# Reading a nanobody interface on RsfS, mutation by mutation

The surface this nanobody covered on ribosomal silencing factor RsfS joined a face of beta strands, a neighboring loop and a helical patch rich in aromatic and leucine side chains. All structures and binding changes here were computed by modelling each variant, and none was measured.

Target: MTTEAQVIKTQLPNPPPSVPALLASVHAALEELKAKDAVEIDVRGKSSVADYLVIASGTSTRHVKSIGDEVVRFAKDLGVMPLGVEGEREAEWVLVDLGDVIVHVMLPRVREFYALERLWTVGDQPPSSADGEQQEAG

Starting nanobody: QVQLVQSGGGLVQAGGSLRLSCAASVRLFSIRSMGWYRQAPGKQRELVADINAGGRTNYADSGKGRFTISRDNAKNTVYLQMNRLKPEDTAVYYCHAELMGRPGGEAWGQGTQVTVSS

Co-folded model of the target and the binder:
């Protein structure tokens, strides 16, 4: 079946890529375009539809957009089609939904202001506001 | 472009319960936080409860212990369960969402009246 074996490649009965392979693809794209301060957050078991978040910074809106585009390109090369991409037009904050992995690429000031890392991690307890933490008091 | 469609509300006797629903037009993971504000006549709009993408909840003192916020990612919906309602809870309740991918992005629902009679 050399010609029909799917040299056409339209009938690859491959299982979907593993989450580790998808994470590696995302990190490779981030490194390729020199994204800054990449962080990977395990969100399994947090009532999320994803397993991991990856958050990184770009130095300009053009850089943020380029990083987002590269994440998409690397994922497609791995056989993962994005479920959605948000923020491409303004590119201050680009979100790439890869299903099991969700990628956020942001300008540093936007990343600091929205503090996405705090949504998923325990640590900073701001004295003037109580970010919701799942409490065992109930 | 994000739309929040509220349902629930209405008239209930003091001590009763209501459940408010707010369905989003996008997957909830693209919403940083979602919750409820209320506004009684002549009062400022005030937070009632919210839940963020990480599942953390925050409750205003006025409803703490009586109100429960939850999210159902499969239905793109957030719920506010209100128990032991008091006449002071009478207000228009507004669903609110803070969006990801758009700095300063937010959406509001249309509002629903909750009236608690003695």
């Amino acid at each position: 079946m050399t010609t029909e074996a799917q040299v056409i490649k339209t009938q690859l009965p491959n299982p979907p890529p593993s989450v580790p392979a998808l994470l590696a693809s995302v990190h490779a794209a981030l490194e390729e375009l020199k994204a800054k301060d990449a962080v990977e957050i395990d969100v399994r078991g947090k009532s999320s539809v994803a397993d991991y978040l990856v958050i990184a910074s770009g130095t300009s809106t053009r850089h943020v957009k380029s990083i987002g585009d590269e994440v998409v390109r690397f994922a497609k090369d791995l056989g993962v089609m994005p479920l959605g991409v948000e923020g491409e037009r303004e590119a201050e904050w680009v979100l790439v939904d890869l299903g099991d992995v969700i990628v956020h690429v942001m300008l540093p000031r936007v990343r600091e202001f929205y503090a996405l890392e705090r949504l998923w991690t325990v640590g900073d307890q701001p004295p003037s506001s109580a970010d919701g933490e799942q409490q065992e008091a109930g | 472009q994000v739309q929040l469609v509220q349902s629930g509300g209405g008239l209930v006797q003091a001590g009763g319960s209501l459940r408010l629903s707010c369905a989003a037009s996008v997957r909830l993971f693209s919403i940083r936080s979602m919750g409820w504000y209320r506004q009684a006549p002549g009062k400022q709009r005030e937070l009632v409860a919210d839940i963020n993408a990480g599942g953390r909840t925050n409750y205003a003192d006025s409803g703490k212990g009586r109100f429960t916020i939850s999210r159902d990612n499969a239905k793109n919906t957030v719920y506010l369960q209100m128990n032991r309602l008091k006449p002071e809870d009478t207000a228009v309740y507004y669903c609110h969402a803070e969006l990801m991918g758009r700095p300063g992005g937010e959406a509001w629902g249309q509002g629903t009246q909750v009236t608690v009679s003695s």

Numbering runs sequentially along each chain, with no antibody scheme. In the starting model, the binder's CDR1 used R27 for a salt bridge with target D97, F29 to cover target V49 and I102, and R32 to reach target Y114 and L119. CDR2 lay against target L119 and W120, and CDR3 against target W93, L95 and Y114. Every mutation below is in the binder.

## CDR1 and CDR2 at the helical patch

R32W + A53V was predicted to bind worse than the starting design. R32 in CDR1 had hydrogen-bonded to the backbone of target Y114 and rested against Y114 and L119, while A53 in CDR2 had touched target W120. The mutant gave no reliable pose, so its contacts could not explain the result.

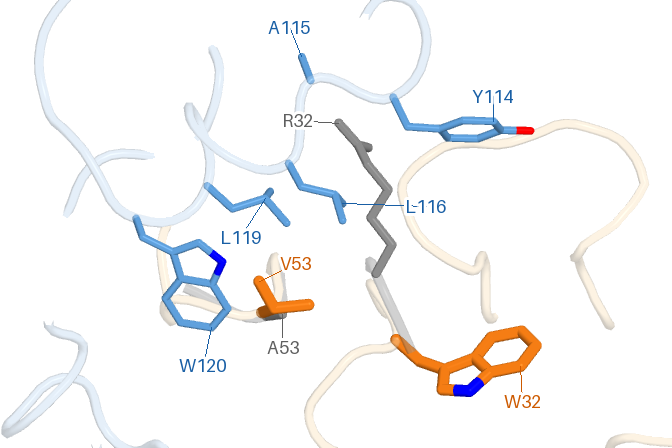
R32W + A53V laid onto the earlier pose near target Y114, L119 and W120, with old side chains gray, new ones orange and target residues blue. Dashes in these pictures mark polar contacts in a single prediction; some don't hold up in repeat predictions, and the text doesn't count them.

With R32L + A53Y, the modelled interface improved, and both mutations were kept. L32 gave up the hydrogen bond but stayed against target Y114. The binder's Y53 spanned target L53, L119 and W120, where alanine had reached only W120. A large ring plausibly suited that hydrophobic patch, though the pair shared the credit.

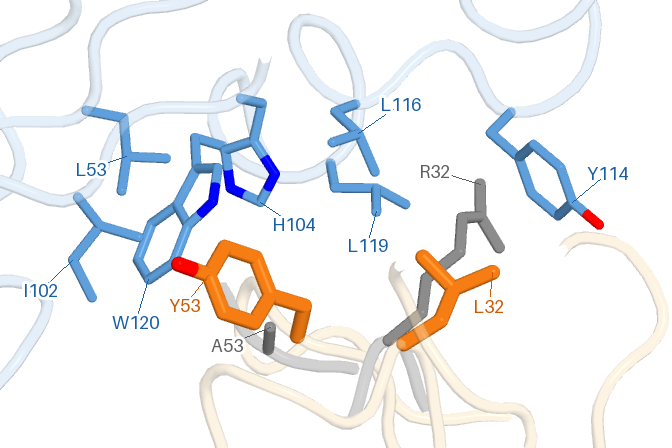
R32L + A53Y beside target L53, Y114, L119 and W120.

Y53Q left predicted binding about the same, and tyrosine stayed. The nanobody adopted a different pose, in which Q53 lay against target W93 and Y114 instead of L53, L119 and W120. The tie therefore said little about whether glutamine could fill the tyrosine's site.

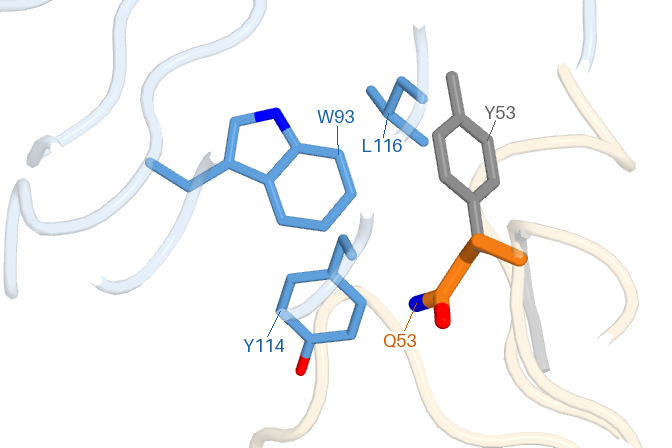
Y53Q near target W93, Y114 and L116, with the old binder laid onto the new pose.

## CDR1 along the strands, with its neighbors

The modelled interface deteriorated with F29Y + G54N. F29 had sat against target V49, A50 and I102, and G54 in CDR2 had grazed target L119 and W120. Both replacements added bulk and polarity, but no dependable pose emerged to show whether either was the problem.

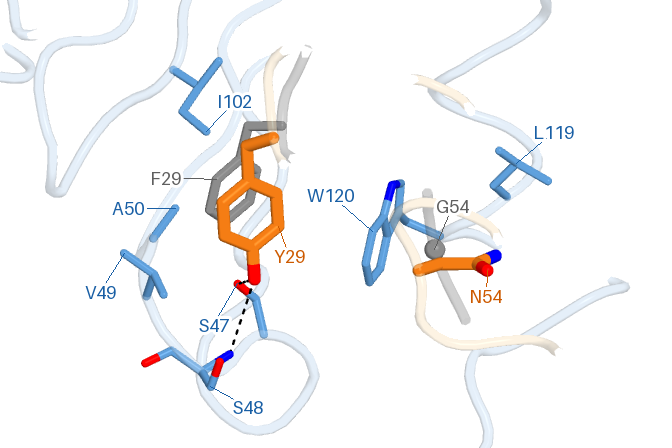
F29Y + G54N near target V49, A50, I102, L119 and W120.

F29S was predicted to bind better and was carried forward. It traded the ring's hydrophobic contacts with target V49, A50 and I102 for a hydrogen bond to target D97. The pose shifted, and the binder's S30 came against target E86. A small hydroxyl side chain apparently let CDR1 settle along the acidic residues of the strands.

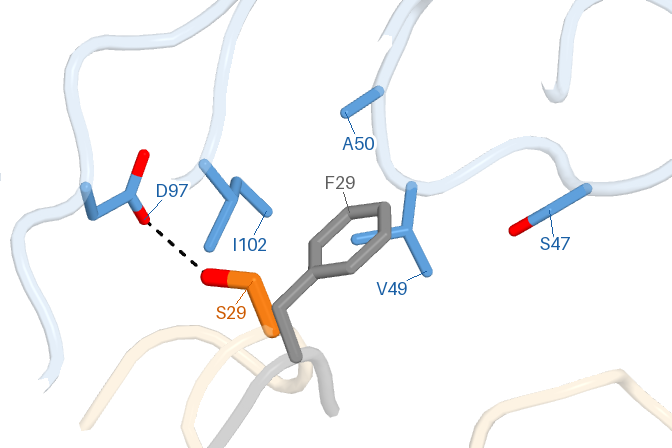
F29S among target V49, A50, D97 and I102.

R27G + S29R + G54Q was predicted to bind worse than the best design so far. Glycine lost R27's salt bridge with target D97 and its contact with L83. In a shifted pose, R29 took over the D97 bridge and hydrogen-bonded to the backbone of target V49 and G99, while Q54 rested on target L119 and W120. The binder's Y53 left target L53 but gained hydrogen bonds to L116 and W120. These many new contacts evidently did not make up for what was disturbed.

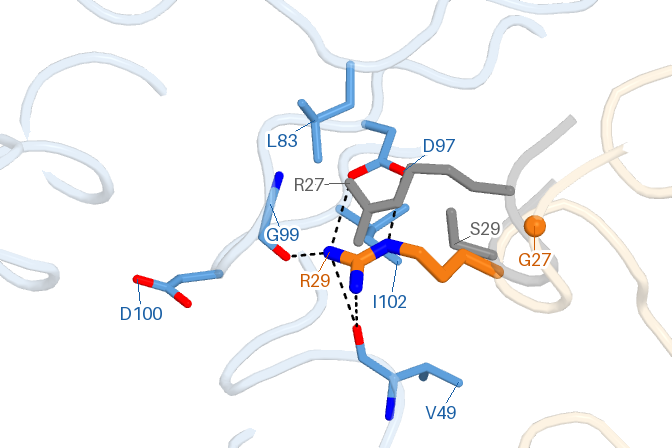
R27G and S29R near target V49, L83, D97, G99 and I102.

R27G + G54A also made the modelled interface deteriorate. A54 reached target W120, but position 27 again lost L83 and D97, and the pose moved, taking the binder's S30 off target E86. Removing the arginine was a likely cause, although position 54 had changed in both mutants that lacked it.

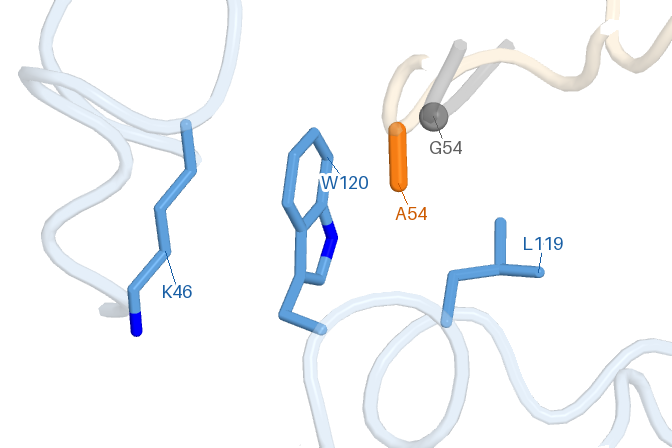
G54A beside target K46, L119 and W120.

The modelled interface improved with S30T + R102S, which became the best design so far. T30 kept the contact with target E86 and added L95, as might be expected from threonine's extra methyl group. In CDR3, binder position 102 only brushed target W93 before and after. The visible gain was at position 30, but neither mutation was tested alone.

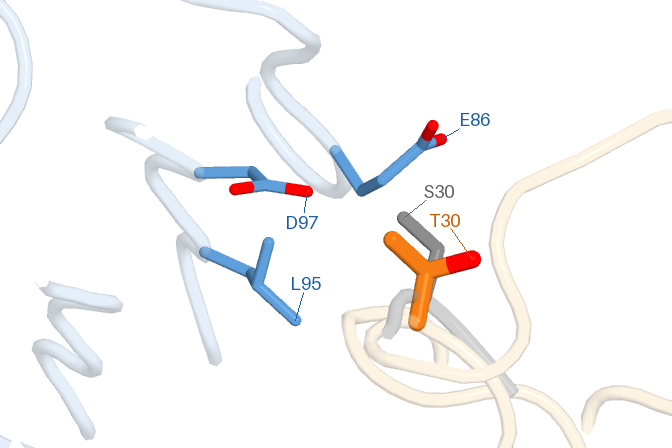
S30T beside target E86, L95 and D97.

## CDR2 and CDR3 across the strand face

Y53N was predicted to bind worse. Asparagine touched only target W120, giving up L53 and L119, and as the pose shifted the binder's S29 lost its hydrogen bond to target D97. The short polar side chain probably could not span the patch, and unlike glutamine it led to no equally good alternative pose.

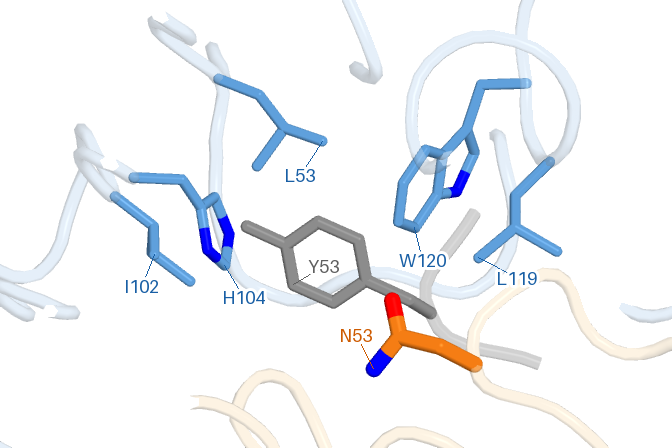
Y53N near target L53, L119 and W120.

For T30R + T57S + G101P, the prediction was better binding, and all three were retained. R30 formed a salt bridge with target E86, giving up threonine's contact with L95. P101 in CDR3 lay against target E86, W93 and L95, where glycine had made only glancing contacts, and it may also have stiffened the loop. Position 57 in CDR2 had no lasting contact either way.

The pose shifted too. The binder's Y53 gained a hydrogen bond to target H104, and framework N73 gained one to the backbone of target S48. Meanwhile the binder's M100 left target L95, and its P103 and G104 left target Y114. The salt bridge and the proline were both plausible contributors.

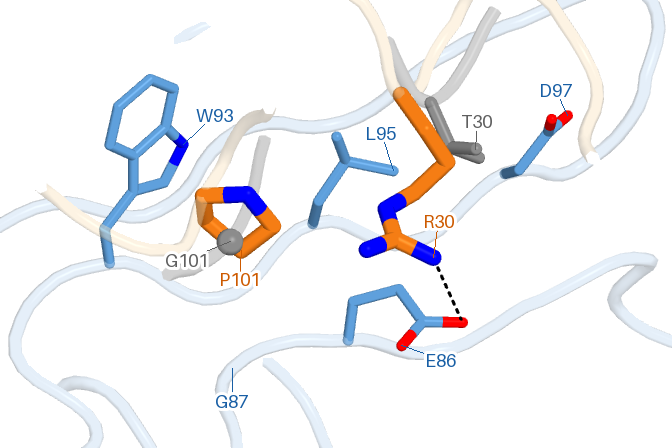
T30R and G101P beside target E86, W93 and L95.

## The charged contacts and the CDR2 tip

R27G + S29T + D50E was predicted to bind far worse. R27 had engaged target L83, D97 and the G99 backbone, whereas glycine merely grazed V49. T29 ended up against target W120, away from serine's partners D97 and I102. Binder position 50 had no steady contact before or after. In the shifted pose, the binder's Y53 lost target L53 and W120, and N73 lost its bond to the target S47 backbone. Losing both links to D97 may have let the nanobody slide.

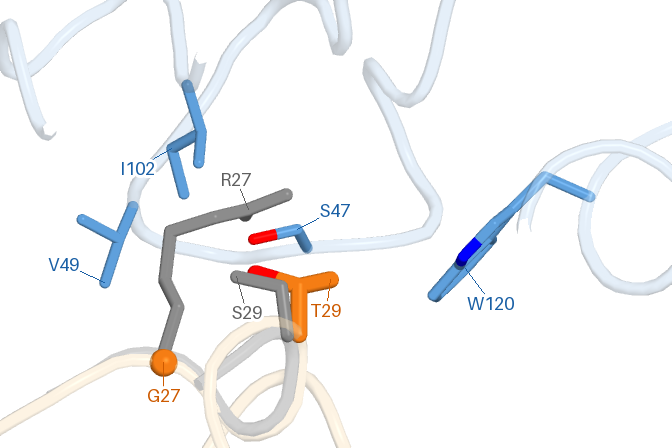
R27G and S29T near target S47, V49, I102 and W120, with the old binder laid onto the new pose.

With R30L + Y53I + R56E, the modelled interface deteriorated. L30 touched target E86 and L95 but could form no salt bridge. I53 kept target L119 and W120 while losing L53 and H104, including the hydrogen bond. Position 56 in CDR2 stayed at the fringe, and the binder's M100 regained target L95. The added hydrophobic contacts seemingly did not replace the lost polar ones.

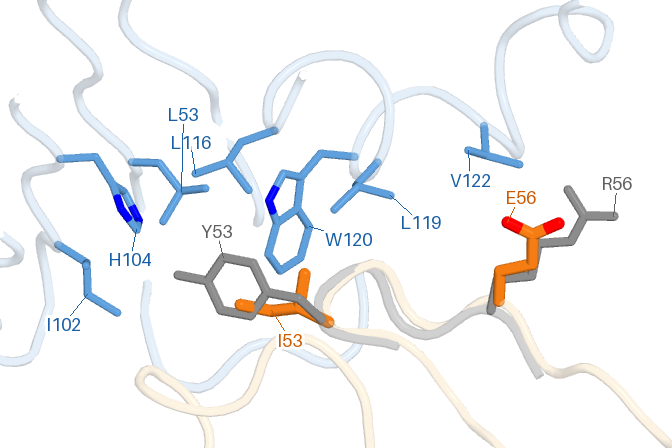
Y53I and R56E near target L53, H104, L119, W120 and V122.

G104L made no appreciable difference to predicted binding and was not kept. This CDR3 glycine had no steady contact, and leucine only skimmed target E86, while the binder's N73 lost its bond to the target S48 backbone. The extra bulk appeared to have little to rest against.

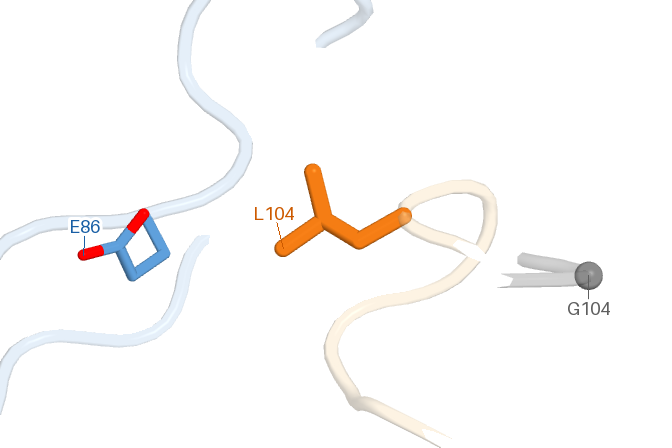
G104L near target E86, with the old binder laid onto the new pose.

The modelled interface deteriorated sharply with R27E + R30L. These mutations removed the arginines that had paired with target D97 and E86, and one put a negative charge in their place. Repulsion from D97 would be a reasonable explanation, but there was no trustworthy pose to confirm it.

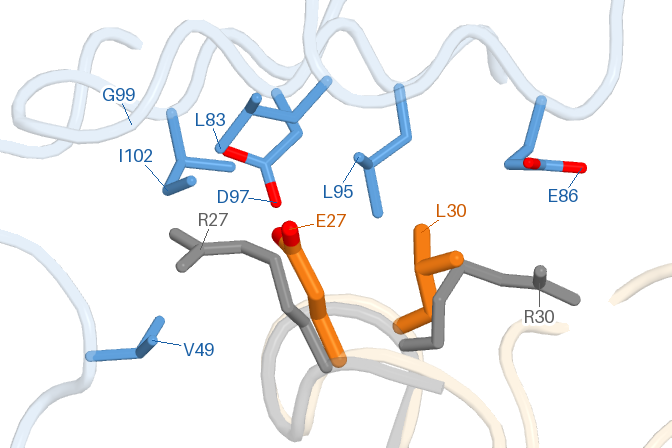
R27E + R30L laid onto the earlier pose near target L83, E86, L95 and D97.

S29E + Y53F was likewise predicted to bind far worse. Glutamate replaced a hydrogen-bond donor to target D97 with a like charge, and phenylalanine lacked the hydroxyl available to bond with target H104. The model found no convincing pose, so the two effects could not be separated.

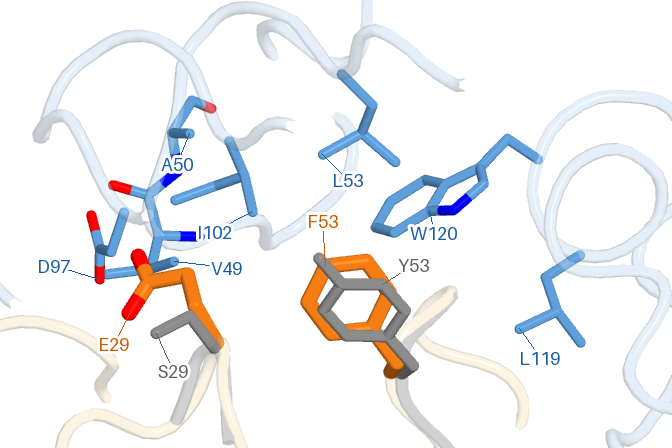
S29E + Y53F laid onto the earlier pose near target L53, D97, I102, L119 and W120.

Y53I + E98V brought a large deterioration in the modelled interface. I53 again held target L119 and W120 but lost L53 and H104, and the binder's M100 regained target L95. Position 98 in CDR3 had no steady contact as either residue. The contacts did not explain why this fell further than the earlier Y53I mutant, though E98 might have supported the loop's shape.

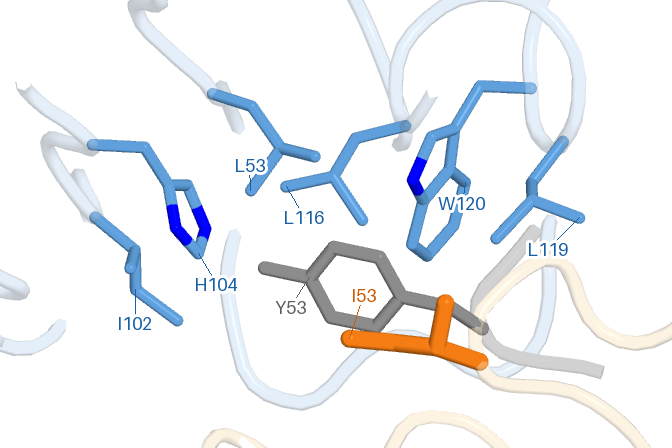
Y53I near target L53, H104, L119 and W120.

## What RsfS wants from a binder

The best design overall carried F29S + S30R + R32L + A53Y + T57S + G101P + R102S. It had a confidently modelled interface and was predicted to bind far better than the start.

Final nanobody: QVQLVQSGGGLVQAGGSLRLSCAASVRLSRILSMGWYRQAPGKQRELVADINYGGRSNYADSGKGRFTISRDNAKNTVYLQMNRLKPEDTAVYYCHAELMPSPGGEAWGQGTQVTVSS

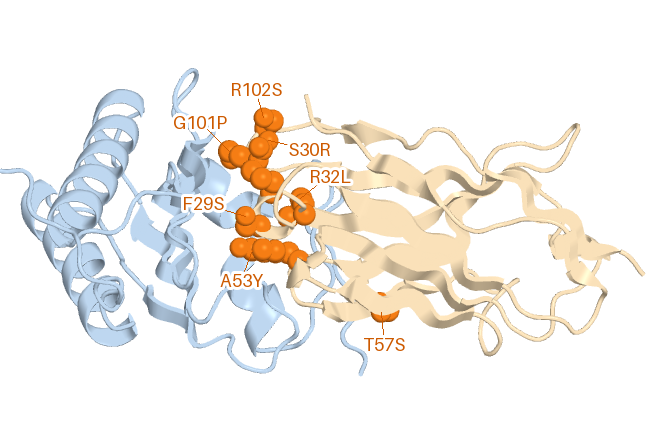
The final complex, with the target pale blue, the binder pale orange and side chains that differ from the start as orange spheres.

The predictions favored a CDR1 that complemented the acidic residues on the target's strands: R27 paired with target D97, R30 paired with target E86, and a small S29 hydrogen-bonded to D97. Serine over phenylalanine at position 29 was the one gain isolated by a single mutation.

At binder position 53, they favored tyrosine, which covered target L53, L119 and W120 and hydrogen-bonded to H104. Glutamine matched it only in another pose, in an earlier design. Nonpolar side chains completed the interface, with binder L32 against target Y114, M100 against target W93 and H104, and P101 against target E86, W93 and L95. Framework R71 and N73 bonded to the backbone of the target loop around S47 and S48.

The predictions argued against removing either CDR1 arginine, placing acids at 27 or 29, shortening Y53 to asparagine or isoleucine, and replacing G54 or E98. Apart from Y53N, those warnings came from combined mutations, so the share of each remains uncertain.